User: The target is an HTH arsR-type domain-containing protein from unclassified Chloroflexota, and the design is an 83-residue minibinder.

Target: MNGYRWLAKRMKALGHPVRLEIVEVLATEGESCVCHLEARLGLRQANISQHLSRLREAGLVTDRREGLNVYYSLADEHVPSLLAEGRRGMPRGMAPARRRTKGACPCPRCAHEARKARVTPLRIASQDGMH

Starting design: SVEEARQKYKELLEYLKKNNSRKSLEEGLEEWREIRDEQHAIHERAYAEAGSEEEKVEVIILNVRANKALNELWDFIMRKLRQ

In silico complex, binder last:
Amino acid sequence: MNGYRWLAKRMKALGHPVRLEIVEVLATEGESCVCHLEARLGLRQANISQHLSRLREAGLVTDRREGLNVYYSLADEHVPSLLAEGRRGMPRGMAPARRRTKGACPCPRCAHEARKARVTPLRIASQDGMH
Amino acid sequence: SVEEARQKYKELLEYLKKNNSRKSLEEGLEEWREIRDEQHAIHERAYAEAGSEEEKVEVIILNVRANKALNELWDFIMRKLRQ
């Protein structure tokens, strides 16, 4: 694949409003499961999954499987700068509104809250005895 | 801090390269989850505290790098556990 074909594939993958929103959520909120993305964007799971597949094929996101859960994150550290540059001409009132997060889901933020309630004996450091 | 979290996963990786028994790998996976959760909390605070768009972009870039490192460690652990 020559360099322009590679670049065009990535630009084409970013050239959709839903995929730009997905990338923005992953950039600002970090690793997210499909359930979290559905809640943030107000779209059906099948629609989100299709867009994630296109982003993954272009190398823009990666996934990590943990049991039955799939977690997505940005794969390309240069995408944030690219999108920031593209936004420079955007009128101020065009940013998407923040959406409510659904209840309990297996995303890293929900797992983070559940993890805080537990003490794990596997750590060698003294973190278990500290606050 | 971002630096403390990065140091923690570097230390975990080096430890597991030398100590890759099933028990060590499973214990390492629990520590991996703790580091992941800490990194997420650090990112949220840093993003909320960023005062400019340039600072927000830098915070995001650091988080992308941290997630890539965490995913590499995850893949290492999972590969060893599956054998």

How does the design sit on the target?

Advisor: The structures and binding effects described here come from computation, not measurement. Two binder helices form the interface. From helix 2, W32 lies against target R64, and R33 forms a salt bridge with target E66. Binder H40 and H43 hydrogen bond to the backbone of target E29 and T28, while binder Y47 rests on that same threonine.

From helix 3, V57, I60 and I61 gather around target P80, and V64 meets target L74 and E77. Binder E54 and R65 form salt bridges with target R88 and E77.

User: Would a mutant with H to K at position 43 and R to H at position 65 bind less well than the starting design?

Advisor: Yes, far less well by prediction. Binder H43 bonds to the backbone of target T28, and binder R65 pairs with target E77. The mutant cannot be placed reliably. Histidine is shorter than arginine and mostly uncharged, so a lost salt bridge is plausible, but either mutation could be responsible. The starting design remains the running best.

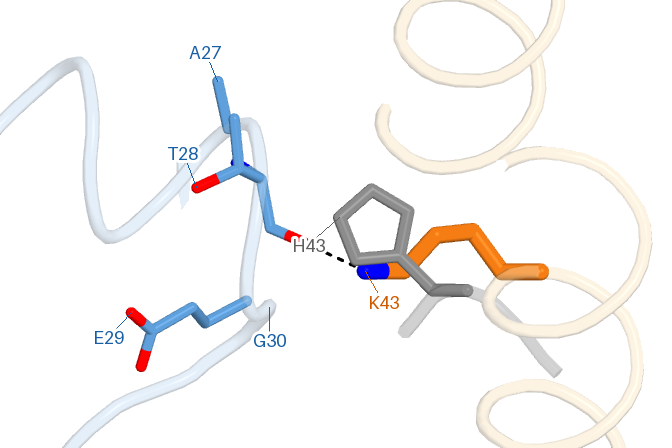
H to K at position 43 near target T28 and E29, with the old side chain gray, the new one orange and target residues blue. Each close-up shows one of several predicted models, with close polar atoms joined by dashes; the discussion ignores those that don't recur across predictions.

User: What do H to Q at position 40 and K to L at position 68 do to affinity?

Advisor: They sharply reduce predicted affinity. Binder H40 touches target E29 and R109, while K68, on helix 3, only grazes target A75 and E77. No dependable arrangement emerges for the mutant. Losing either the histidine ring or a positive charge near a glutamate might matter.

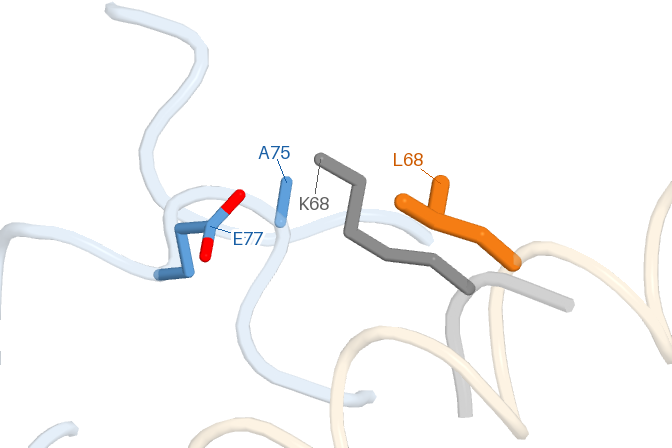
K to L at position 68, laid onto the earlier design's pose, beside target A75 and E77.

User: How is the favourability of binding affected by E to Y at position 31 and R to F at position 65?

Advisor: It falls steeply in the prediction. Binder E31, on helix 2, has no regular partner, whereas binder R65 pairs with target E77. The new contacts are uncertain, but phenylalanine cannot form that salt bridge. Both replacements of this arginine accompany large losses, which suggests it matters, though neither is tested alone.

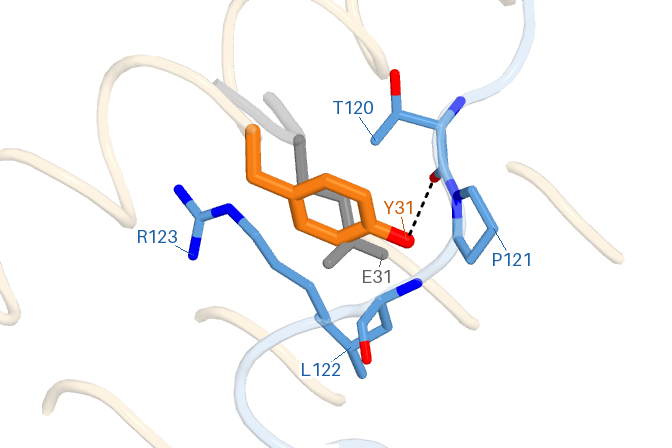
E to Y at position 31, with target T120, P121, L122 and R123.

User: Should H to L at position 40 and H to Y at position 43 go into affinity maturation?

Advisor: No, they are predicted to undermine binding severely. Both binder histidines hydrogen bond to the target backbone around T28 and E29, and the mutant has no clear docking position. Leucine's side chain cannot make such a bond, and tyrosine may be too long for the same geometry.

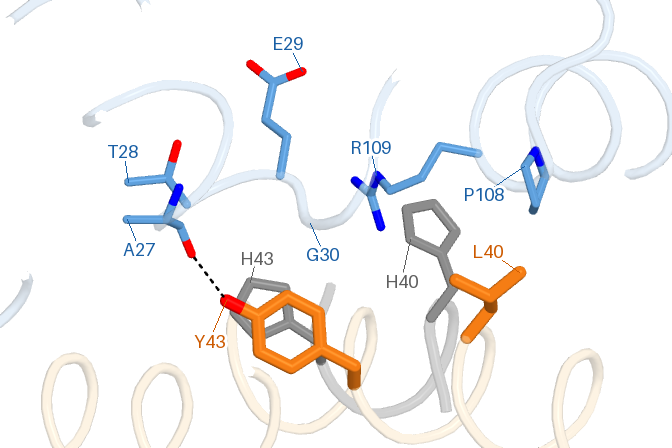
H to Y at position 43 and H to L at position 40, with target T28, E29 and R109.

User: Is E to Q at position 34 likely to hurt the interaction?

Advisor: Yes, predicted binding is weaker. Neither residue at this helix 2 position keeps a contact with the target, so contacts do not explain the result. Removing a negative charge might reduce longer-range attraction.

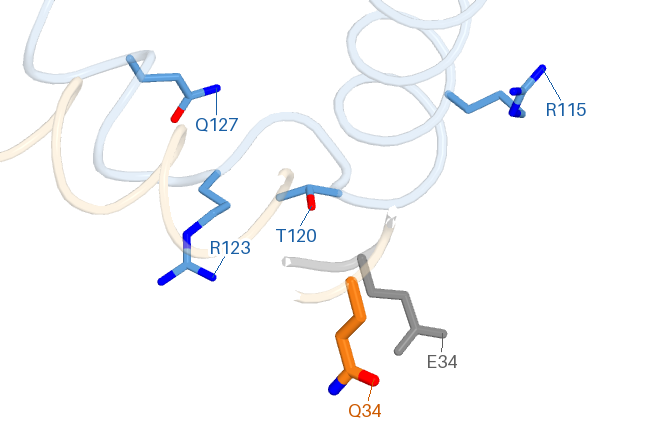
E to Q at position 34, with target R115, T120 and R123.

User: How does E to N at position 54 look for binding?

Advisor: Very poor, with a large predicted loss. On helix 3, E54 forms a salt bridge with target R88. Asparagine is shorter and neutral, and the mutant's placement becomes uncertain. As this is the only mutation, the charge pair probably helps anchor the helix.

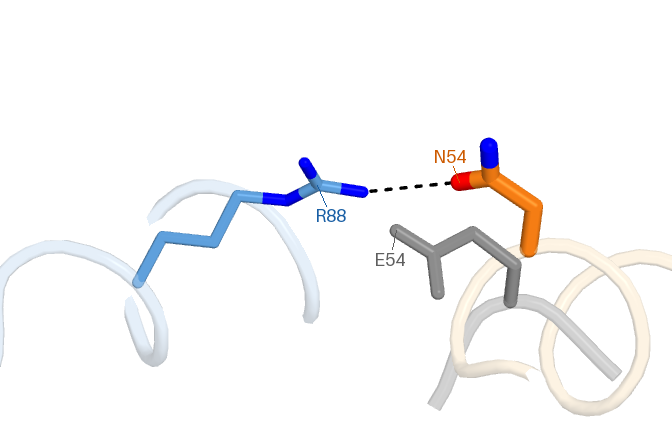
E to N at position 54, beside target R88.

User: Would E to Q at position 34 with I to E at position 60 bind less well than the running best?

Advisor: No, it is expected to bind about as well, and the running best stays. On helix 3, E60 keeps isoleucine's contacts with target A27 and P80 and adds T28. Binder N63 and N67 gain hydrogen bonds to the target backbone, while binder H43 loses one. Since the position 34 mutation is unfavourable alone, the new glutamate may compensate.

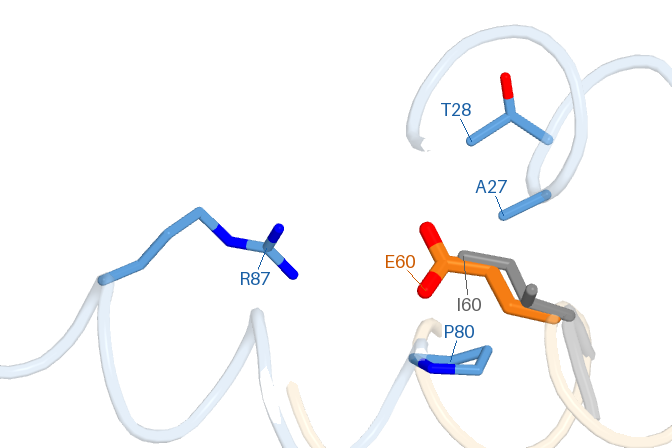
I to E at position 60, among target A27, T28, P80 and R87.

User: What does E to Q at position 34 with Y to S at position 47 do to affinity?

Advisor: It greatly reduces computed affinity. On helix 2, Y47 covers target T28, which a small serine could hardly do, and the mutant finds no convincing fit. The loss exceeds that from the position 34 mutation alone, suggesting that the ring contributes.

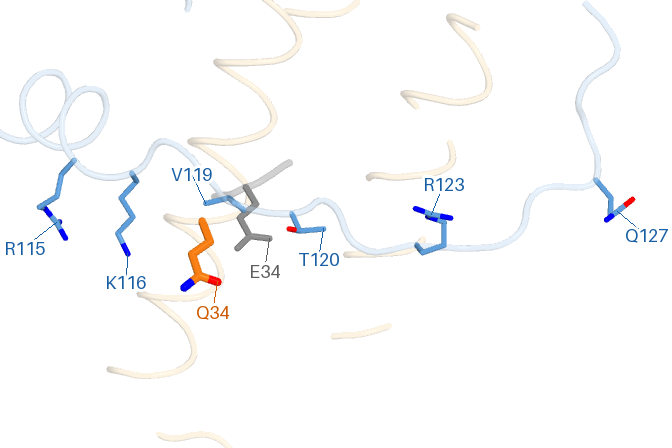
E to Q at position 34, with target R115, K116 and R123.

User: How does R to P at position 33 affect the favourability of binding?

Advisor: It drops a long way in the model. Binder R33 pairs with target E66, and with proline there is no trustworthy pose. Proline removes both the charge and a backbone hydrogen bond donor, so distortion of helix 2 could matter as much as the salt bridge.

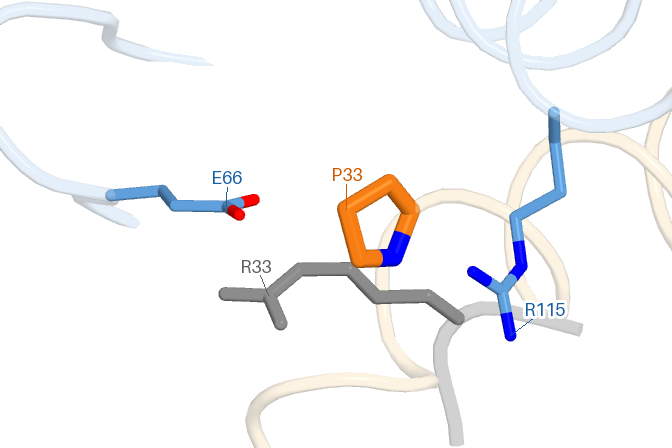
R to P at position 33, laid onto the earlier design's pose, with target E66 and R115.

User: Are E to M at position 30 and K to V at position 68 worth carrying forward?

Advisor: No, predicted binding is far worse. Binder E30, on helix 2, has no lasting contact, and binder K68 only brushes target A75 and E77. Those contacts explain little, and the mutant's position is unresolved. Valine's lack of charge or its low helix preference might contribute.

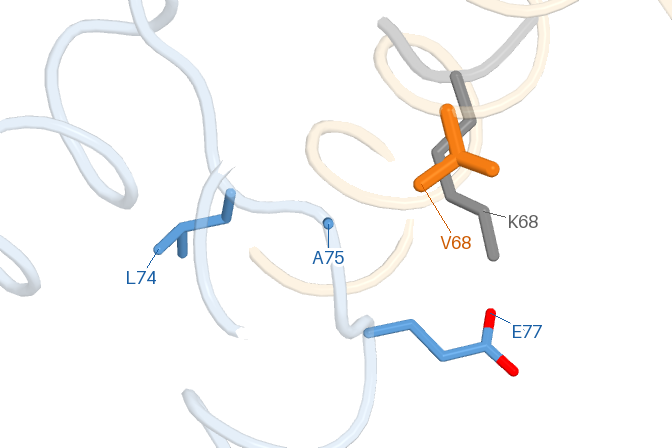
K to V at position 68, near target L74, A75 and E77.

User: Are R to Y at position 33 and V to A at position 57 likely to hurt?

Advisor: Yes, they are predicted to hurt badly. Tyrosine cannot replace the salt bridge from binder R33 to target E66, and alanine offers less surface to target P80 than binder V57 does. Either could explain why the mutant lacks a well-defined pose.

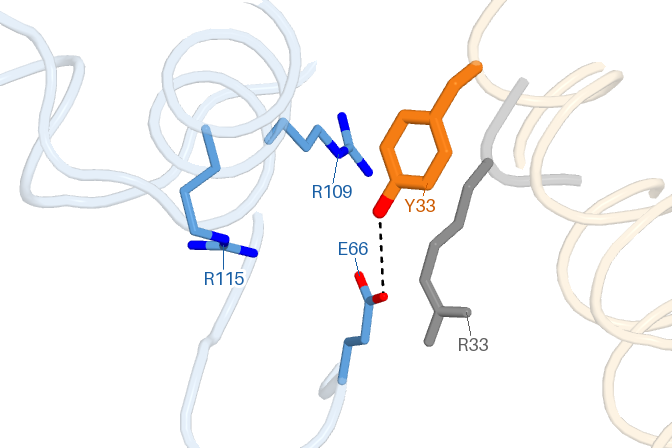
R to Y at position 33, with target E66, R109 and R115.

User: How do W to F at position 32 and E to L at position 44 look?

Advisor: Promising: predicted binding improves, and this mutant becomes the running best. On helix 2, F32 lies against target R64 as tryptophan does, and L44 meets target E29, where the old glutamate has no stable contact. Leucine may add packing while removing repulsion between acids. The binder also shifts, bringing its R36 into a salt bridge with target E66, its N67 against target S73 and its L70 against target R64. Neither mutation can take sole credit.

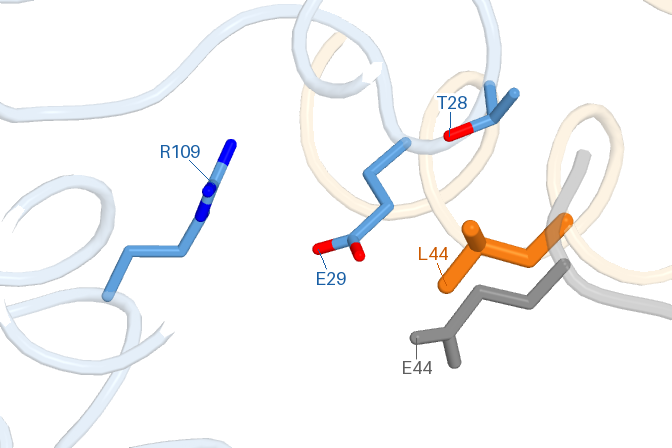
E to L at position 44, with target T28, E29 and R109.

User: Would L to I at position 44 with V to A at position 64 bind less well than this running best?

Advisor: Yes, less well by prediction. Binder I44 still touches target E29, but A64, on helix 3, keeps only target E77 and loses L74. That missing hydrophobic contact is a plausible cause, although isoleucine's different shape could also count.

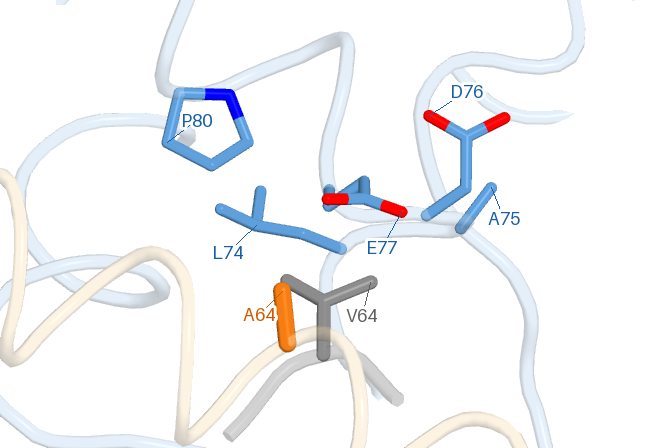
V to A at position 64, near target L74, E77 and P80.

User: What does F to Y at position 32 do to affinity?

Advisor: It raises predicted affinity, giving a new running best. Binder F32 simply rests against target R64, whereas Y32 hydrogen bonds to target R64 and E66 and lies against the latter. Binder N71 also gains a bond to target R64, although binder R33 loses its salt bridge and binder W74 its packing against target R65. The only chemical addition is a hydroxyl, so its bonds probably drive the gain.

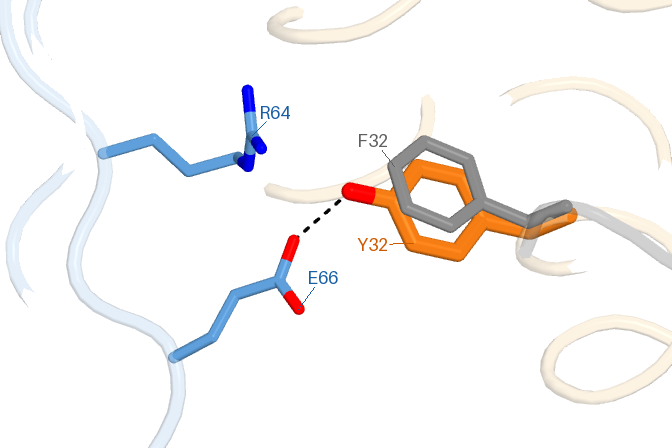
F to Y at position 32, beside target R64 and E66.

User: How is the favourability of binding affected by H to N at position 40 and N to V at position 67?

Advisor: It goes down in the prediction. Binder H40 bonds to target R109 and lies against both R109 and E113, which asparagine scarcely reaches. On helix 3, valine makes less contact with target S73 than N67 does. Binder Y32, L70 and N71 also lose contacts around target R64 and E66, suggesting that the loosening spreads.

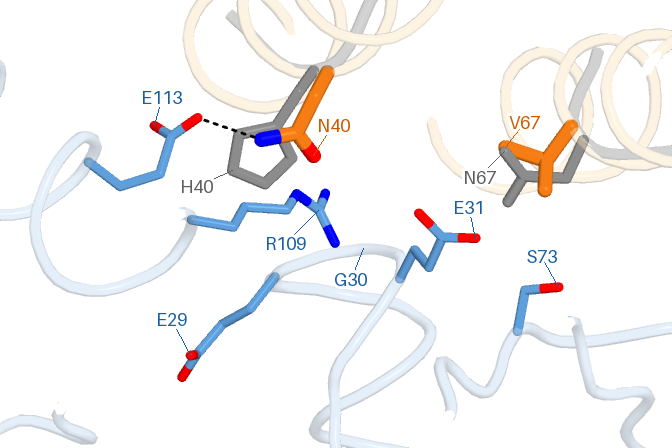
H to N at position 40 and N to V at position 67, with target S73, R109 and E113.

User: Should A to V at position 41 and E to L at position 53 go into affinity maturation?

Advisor: No, modelled binding is much weaker. Neither original residue makes much contact. On helix 2, V41 skims target K116, and on helix 3, L53 settles against target A84 and R88. However, binder Y32 loses its bond to target E66, and binder N67 and L70 lose their packing. The new contacts may come at the expense of more useful ones.

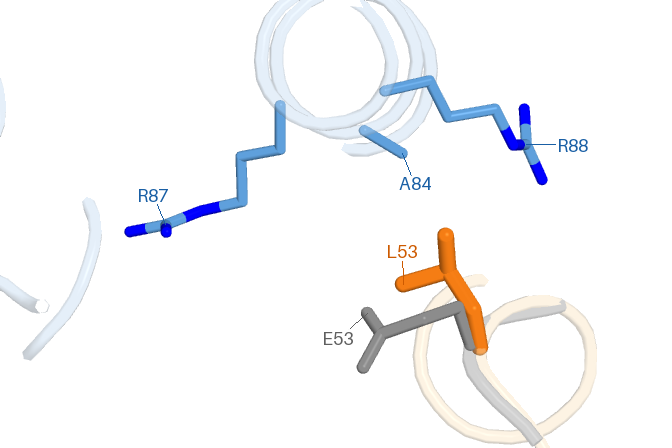
E to L at position 53, with target A84, R87 and R88.

User: Are A to L at position 41 and W to H at position 74 likely to hurt?

Advisor: No, they are predicted to help, and this mutant becomes the running best. Unlike alanine, binder L41 reaches target H112 and K116, whose ring and long carbon chain can accommodate a nonpolar neighbour. On helix 3, H74 stays against target R64 and E66 but lacks tryptophan's bond to the backbone of target R65. Binder N67 also loses its packing against target S73. Leucine's reach may explain the gain, but the mutations are not tested separately.

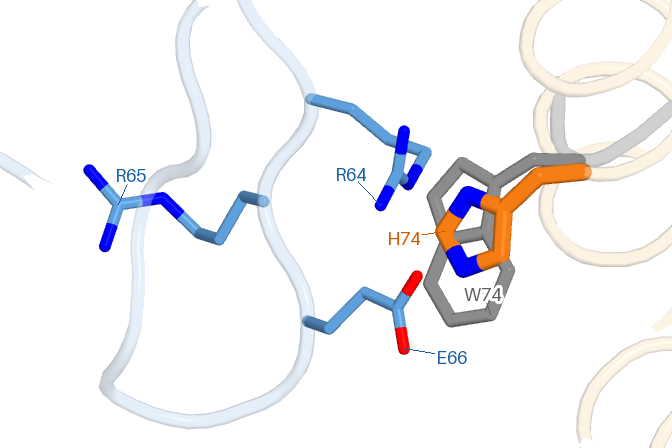
W to H at position 74, beside target R64, R65 and E66.

User: How do Y to F at position 32 and V to I at position 64 look?

Advisor: Unremarkable, with predicted binding about unchanged, so neither is kept. Binder F32 gives up the hydrogen bonds to target R64 and E66. Binder I64 adds contacts with target D76 and P80, while binder I61 leaves that proline and binder K68 loses its bond to target A75. The larger isoleucine may offset the missing hydroxyl.

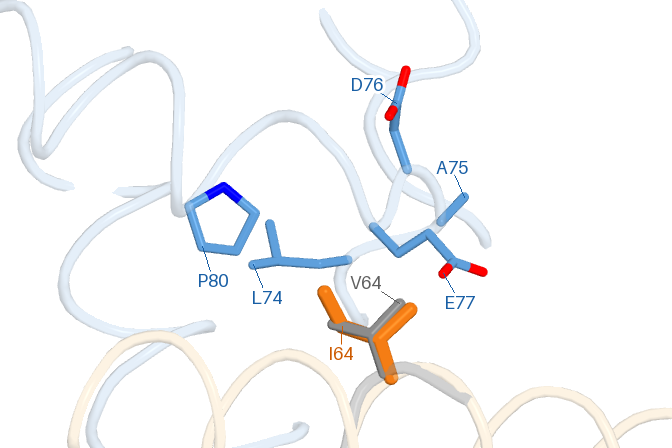
V to I at position 64, among target L74, D76, E77 and P80.

User: Which design is best overall?

Advisor: The one carrying W to Y at position 32, A to L at position 41, E to L at position 44 and W to H at position 74. It is predicted to bind far better than the start, with a confidently modelled interface.

Its sequence: SVEEARQKYKELLEYLKKNNSRKSLEEGLEEYREIRDEQHLIHLRAYAEAGSEEEKVEVIILNVRANKALNELHDFIMRKLRQ

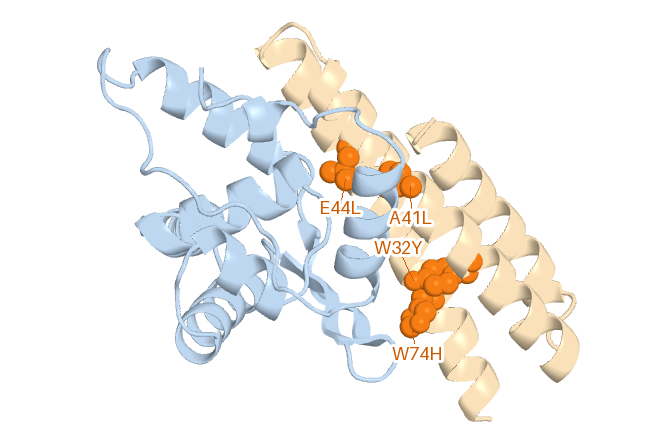
The whole final complex, with the target pale blue, the binder pale orange and side chains that differ from the start as orange spheres.

User: What does this target want from a binder?

Advisor: On binder helix 2, the predictions favour a tyrosine at 32 to hydrogen bond with target R64 and E66. Less directly, since the evidence comes from paired mutations, they favour leucines at 41 and 44 against target H112, K116 and E29, hydrogen-bonding histidines at 40 and 43, and a large ring at 47 over target T28.

On binder helix 3, they favour nonpolar packing around target P80 and L74, with at least valine's bulk at binder positions 57 and 64, although 60 appears to tolerate glutamate. They also favour keeping an acid at 54 and an arginine at 65, the latter facing target E77.

They argue against proline within helix 2, neutralising binder E34 alone, nonpolar replacements for binder K68, and new packing that costs the contacts around target R64 and E66.